Side-chain swaps in a minibinder against a RelE/StbE family toxin

The target was the addiction module toxin, RelE/StbE family, from Enterobacterales.

Target sequence: MRIEWSREAQEELWSIIDYIDERNPQAARRLHREIEAVVLSLPLNPLMHRLGRVDNTREIVVHPNYLIVYRIIGHIEVLSVIHAKREYP

Starting binder sequence: SKEEIIKKLEELAKKSGGKDIEAAGVYEEDGKITIFYLRGNKLREFHSPRFFIEFAGEEGLKALAEALKEKDSPLAKEVLKEAEERIKEIERSR

The two are predicted to dock like this:
Amino acid sequence: MRIEWSREAQEELWSIIDYIDERNPQAARRLHREIEAVVLSLPLNPLMHRLGRVDNTREIVVHPNYLIVYRIIGHIEVLSVIHAKREYP
Amino acid sequence: SKEEIIKKLEELAKKSGGKDIEAAGVYEEDGKITIFYLRGNKLREFHSPRFFIEFAGEEGLKALAEALKEKDSPLAKEVLKEAEERIKEIERSR
């Protein structure tokens, strides 16, 4: 099953990683590696993660405190990368 | 070396005069490829070629493919094939 990234999700990932990198480059690399691993795992069990706050979405937690929001539309589409305490939609 | 790749990409960003260009470099160590990706005048490190291939758009994949063509390793050739296949998928979906 293929994974596609929305432009918004790409920019959110970069914004988060760039922000952390300015303060703690090692933590930024750790988070980026963790996000890579989590996203690559999604095709294995795409329906096993909890439903998102928006219809037809799901979310998975990435430590320390981030969410990846995605949907399944014949393939996996990553919609958002956000801090877990951020209000969304 | 990793530092040489980073310096080349940073110099390319300077020479672009602030234009948003996409470029990549690859570093192979211990059977793993690390991708350095320049976009938006910022350089970012990716730790999995499979992740990058799913993450990047067509221009980023073309930049990766160019960097991989400069390598002679079997791993780089495998990743190049995957990147080229993904580029063709994107082109077919238009």

All structures and binding outcomes here were predicted from modeled target–binder complexes, not measured.

1. The binder bearing F46N was predicted to engage the target less tightly than the starting design. F46, on the binder's third strand, had rested against target H32. Asparagine hydrogen-bonded to target E36 instead, but the adjoining binder loop let go: H47 left target R33, and H47 and S48 lost their backbone hydrogen bonds to E36. The ring probably helped position that loop. The starting sequence remained the working design.

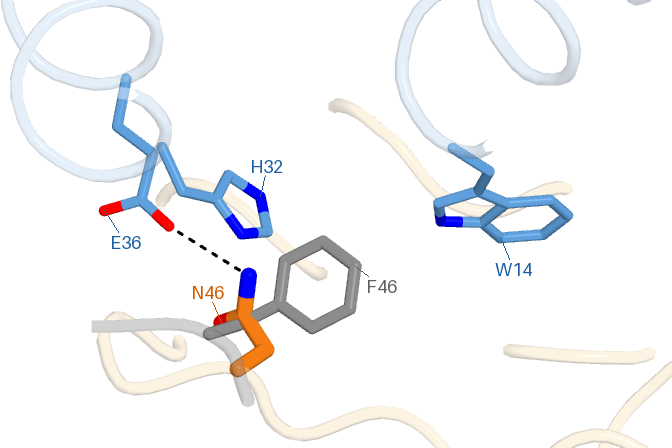
F46N near target W14, H32 and E36, with the old side chain gray, the new one orange and target residues blue. These views use one predicted model apiece and draw its polar contacts as dashes; some don't hold up in repeat predictions, and the text doesn't count them.

2. As a variant of the working design, F51G/F55N was a much weaker predicted binder. On the binder's second helix, F51 had nestled among target W5, E36, V39 and L40, while F55 met target W5, Q10 and L13. The variant docked differently, with N55 against target W14 and G51 just grazing it. Losing so much nonpolar surface likely unseated the helix, though the swaps' separate effects were unknown. Both were dropped.

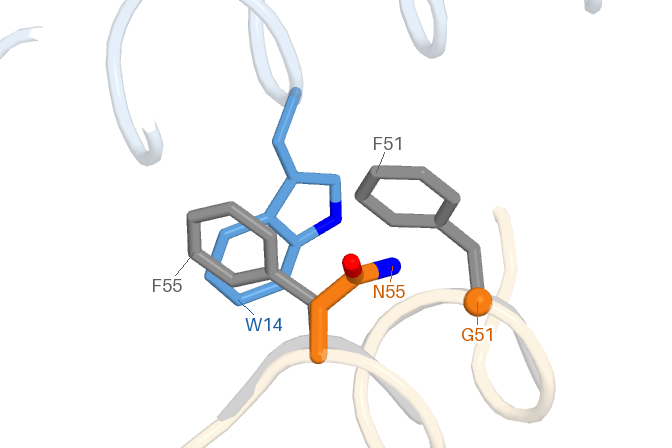
F51G/F55N near target W14, with the old binder laid onto the new pose.

3. Our model estimated that F51W sharply diminished binding. Phenylalanine's contacts with target W5, E36, V39 and L40 gave way to a complex that could not be modeled reliably. Tryptophan is also aromatic, but its larger ring system may not have fitted the available space. F51 stayed.

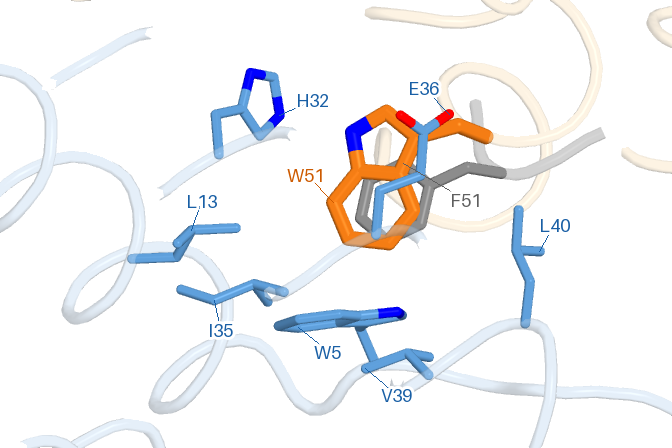
F51W among target W5, L13, H32, I35, E36, V39 and L40.

4. H47Y was expected to improve binding. In the loop after the binder's third strand, tyrosine kept histidine's contacts with target R33 and E36, including the backbone hydrogen bond to E36. Elsewhere, binder R44 gained a contact with target H32. The larger ring may have covered the long side chains of this target helix better, although the largely unchanged contacts did not establish that. H47Y entered the working design.

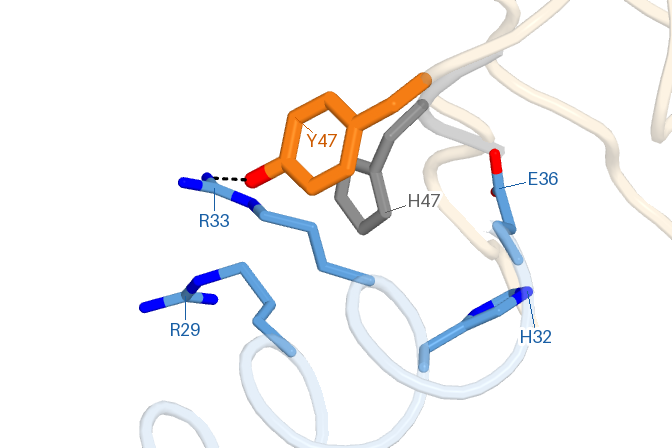
H47Y beside target R29, H32, R33 and E36.

5. The binder bearing F51H was predicted to engage the target far less tightly than the working design. F51 now touched target W5, L13, E36, V39 and L40. Histidine retained W5, E36 and L40 but missed the aliphatic L13 and V39. A smaller, polar ring probably filled this greasy pocket poorly and paid a price for shedding water. The swap was discarded.

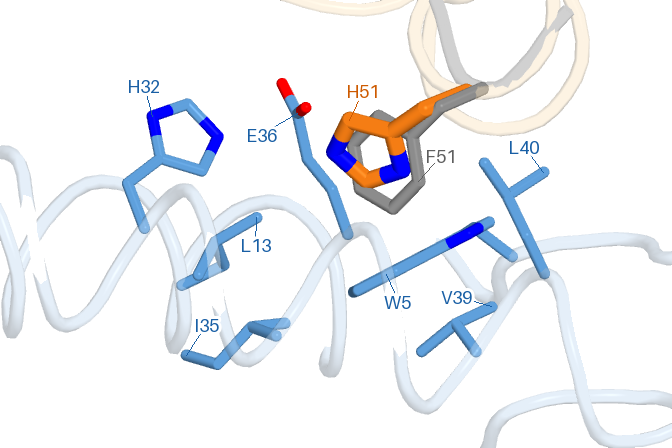
F51H among target W5, L13, H32, I35, E36, V39 and L40.

6. As a variant of the working design, R86H was predicted to be about equally effective. R86, on the binder's fourth helix, had placed its positive charge near that of target R2, whereas histidine only brushed R2. Binder E54 gained a hydrogen bond to the backbone of target I3, and binder F55 reached target W14. Neither these additions nor easing the apparent repulsion brought a clear benefit, so R86 was retained.

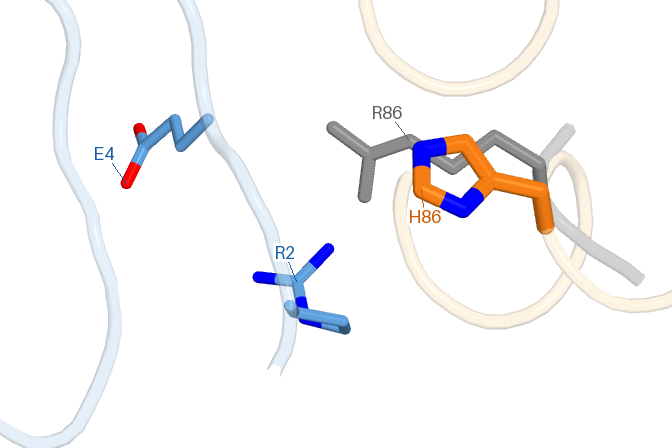
R86H near target R2 and E4.

7. Our model estimated that F51M greatly diminished binding. Like histidine, methionine kept target W5, E36 and L40 but lost L13 and V39, and binder F46 also came away from target W14. Because methionine is nonpolar, hydrophobicity alone seemed insufficient here. Taken together, the variants at binder position 51 suggested a pocket matched to phenylalanine's size and flat shape. The working design was unchanged.

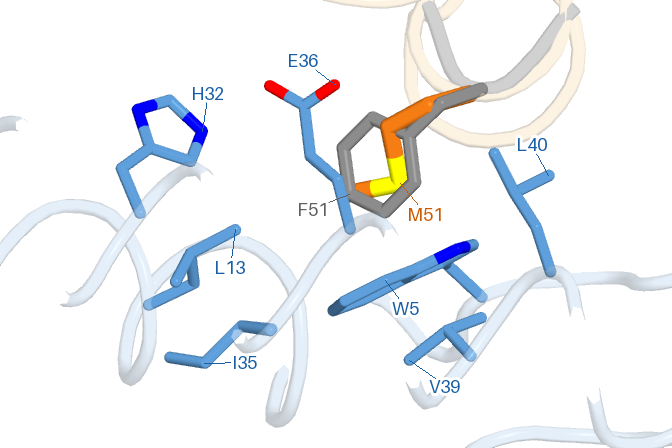
F51M among target W5, L13, H32, I35, E36, V39 and L40.

8. F55M was expected to weaken binding. Methionine preserved the backbone hydrogen bond to target Q10 and the contact with target W5, but gave up phenylalanine's packing against Q10 and target L13. Binder R44 also lost touch with target H32. A slender, flexible chain probably covered this patch less fully than a broad ring, and F55 was kept.

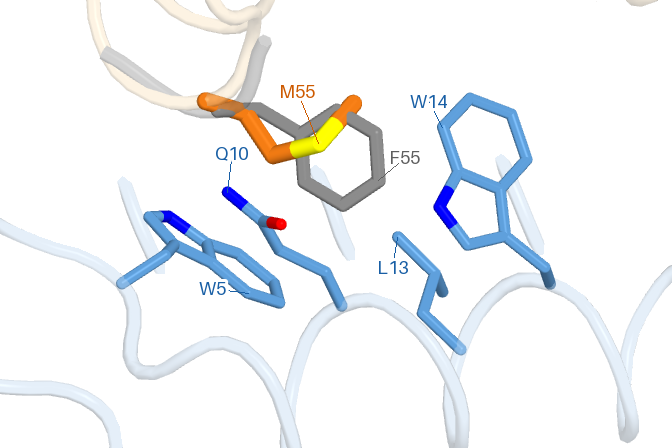
F55M beside target W5, Q10, L13 and W14.

9. The binder bearing K42E/E54P was predicted to engage the target much less tightly than the working design. K42, on the binder's third strand, had touched target W14 and formed a salt bridge with target D18, while binder E54 lay against target I3. The variant yielded no dependable binding arrangement. Glutamate could have repelled D18, and proline could have distorted the binder's second helix, so either might have been responsible. Neither was adopted.

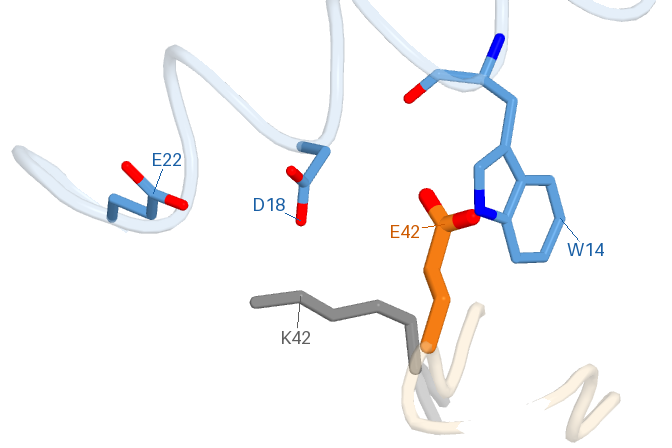
K42E near target W14, D18 and E22, with the variant laid onto the earlier design's pose.

10. As a variant of the working design, E45N was a far weaker predicted binder. E45, on the binder's third strand, had made a backbone hydrogen bond to target H32. With asparagine, the binder's placement became uncertain. The contacts did not explain this, since a backbone bond need not depend on the side chain, though asparagine's low preference for strands may have mattered. E45 stayed.

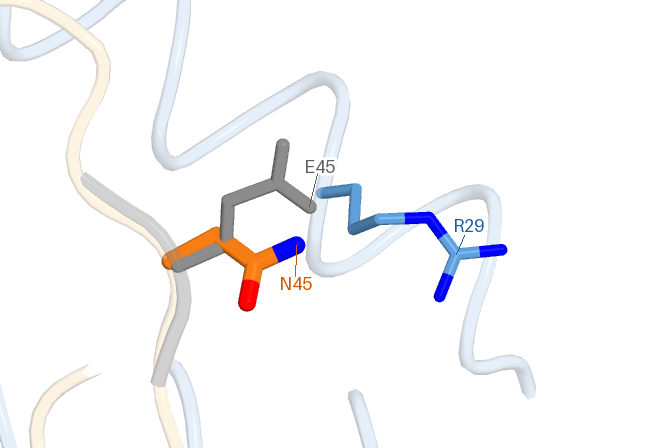
E45N near target R29, with the variant laid onto the earlier design's pose.

11. Our model estimated that E54A boosted binding. Alanine, on the binder's second helix, touched target I3 just as glutamate had, and binder R44 gained a hydrogen bond to the backbone of target W14. A methyl group plausibly suited the nonpolar I3 because it took little room and brought no charge into the contact. Alanine also favors helices. E54A joined H47Y in the working design.

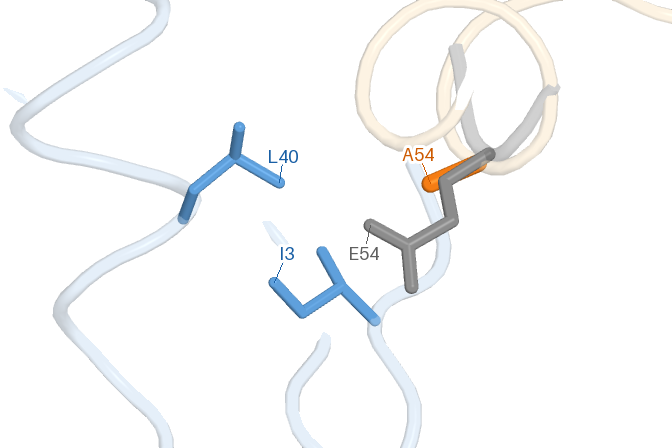
E54A beside target I3 and L40.

12. K42R/G60Y was expected to weaken binding severely. Binder K42 had been lying against target D18 and forming a salt bridge with target E22, whereas arginine only skimmed target D18 and D21. Position 60, on the binder's third helix, made no lasting target contact as either residue. The binder shifted, and its R44 lost both the hydrogen bond to target W14 and the contact with target H32. A bulky tyrosine in place of glycine may have disturbed the binder's own fold, but the pair left the cause unresolved. Both swaps were set aside.

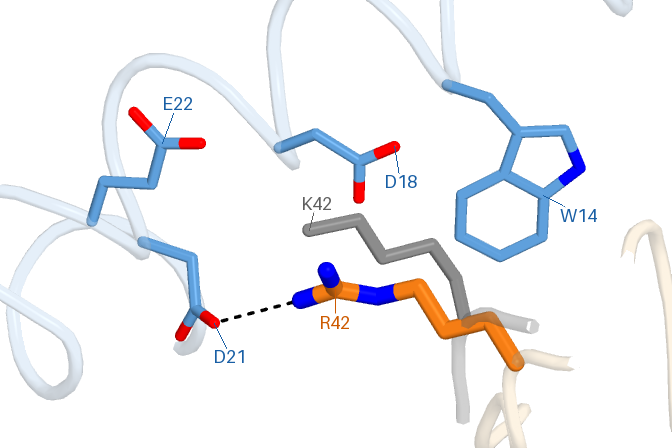
K42R near target W14, D18, D21 and E22.

13. The binder bearing R39K/K42R was predicted to engage the target more tightly than the working design. R39, on the binder's second strand, had bridged to target E11 and rested on target W14, while lysine made only glancing contact with W14. R42 took over both roles and also bridged to target D18, replacing K42's bridge to target E22. Binder R44 gained a salt bridge with target D21 but lost its hydrogen bond to W14.

Arginine can lie along an aromatic ring while pairing with carboxylates, and the shorter K39 may have made room for this. Since K42R had fared badly alongside G60Y, its value apparently depended on context. The pair was carried forward together.

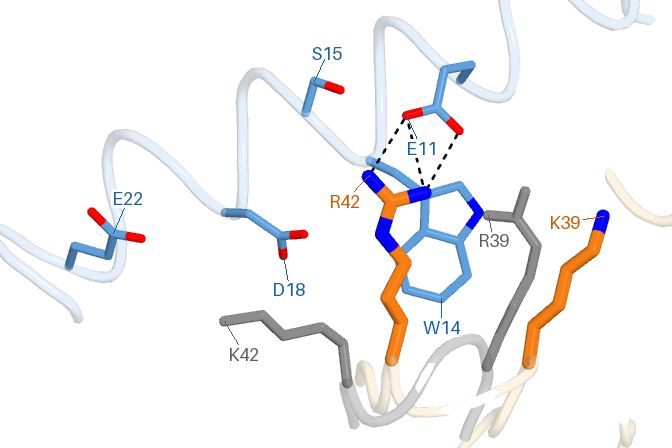
R39K/K42R near target E11, W14, S15, D18 and E22.

14. As a variant of the working design, A54M was a much weaker predicted binder. Methionine still touched target I3, but binder F46 lost target W14, while binder Y47 picked up target R29. These distant changes suggested that the longer side chain had nudged the binder out of its preferred fit. Together with alanine's advantage over glutamate, this pointed to limited room at position 54. A54 was retained.

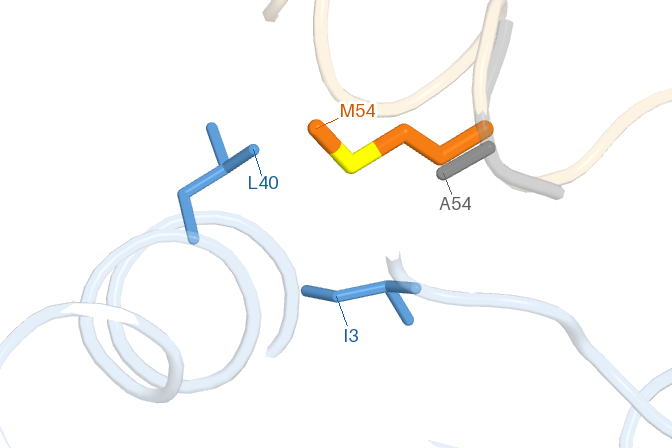
A54M beside target I3 and L40.

15. Our model estimated that F46R/R50H strongly diminished binding. Binder F46 had contacted target W14 and H32, and R50, on the binder's second helix, had lain against target L40. No trustworthy complex emerged for the variant. Losing the ring at position 46 could have hurt, as it appeared to with F46N, but histidine might also have lacked the reach to cover L40. Neither swap was kept.

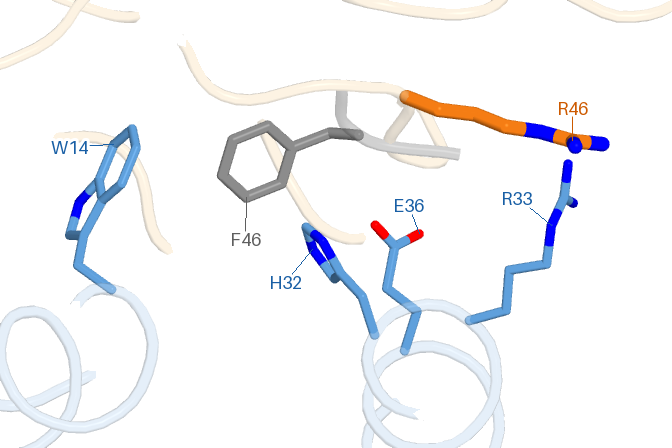
F46R near target W14, H32, R33 and E36, with the variant laid onto the earlier design's pose.

16. R42T was expected to weaken binding greatly. Binder R42 had rested on target W14 and formed salt bridges with target E11 and D18, whereas the threonine variant had no well-defined docking position. Short and uncharged, threonine presumably could not replace those interactions, particularly with binder R39 no longer there to hold E11. R42 stayed.

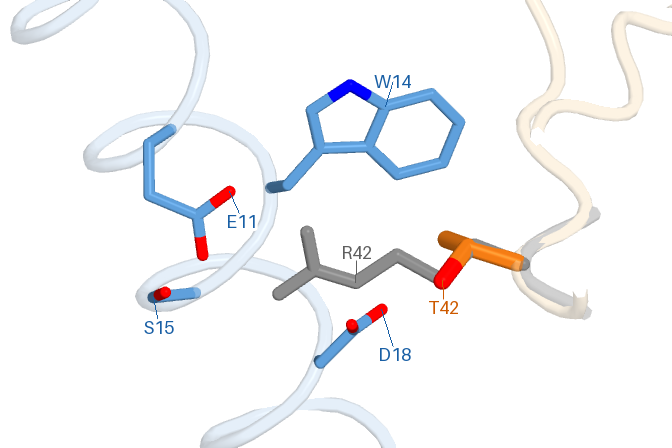
R42T near target E11, W14, S15 and D18, with the variant laid onto the earlier design's pose.

The best design overall was candidate 13, carrying R39K/K42R/H47Y/E54A. It was predicted to bind far better than the starting design, and its interface was modeled with confidence.

Final binder sequence: SKEEIIKKLEELAKKSGGKDIEAAGVYEEDGKITIFYLKGNRLREFYSPRFFIAFAGEEGLKALAEALKEKDSPLAKEVLKEAEERIKEIERSR

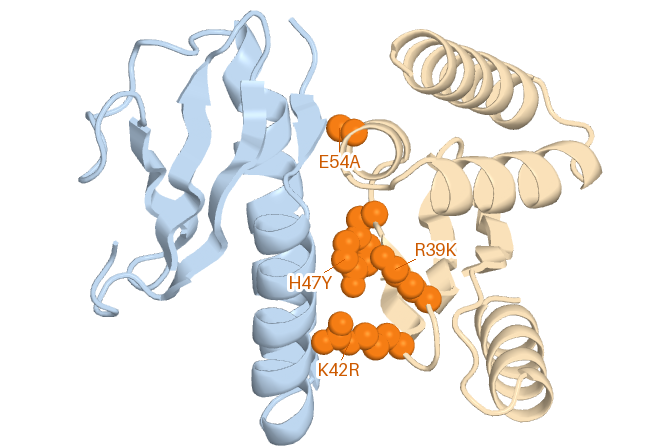
The whole final complex, with the target pale blue, the binder pale orange and side chains that differ from the start as orange spheres.

The predictions favored a close nonpolar fit along the binder's second helix. That meant phenylalanine at 51 against target W5, L13, V39 and L40, phenylalanine at 55 against target W5, Q10 and L13, and a small alanine at 54 beside target I3. They also favored binder F46 against target W14 and H32, and binder Y47 against target H32, R33 and E36, with the loop backbone at 47 and 48 hydrogen-bonded to E36.

On the target's acidic helix face, the predictions favored long, positive side chains. Binder R42, accompanied by K39, paired with target E11 and D18, while binder R44, never itself swapped, paired with target D18 and D21. Both arginines also lay against target W14. Binder position 86 tolerated either arginine or histidine.

The predictions argued against replacing the binder's phenylalanines at 46, 51 and 55, even with tryptophan at 51, and against methionine at 54, asparagine at 45 or a short, neutral residue at 42. Glutamate at 42, histidine at 50, proline at 54 and tyrosine at 60 appeared only in unfavorable pairs, so they warranted caution, although their individual effects remained unknown.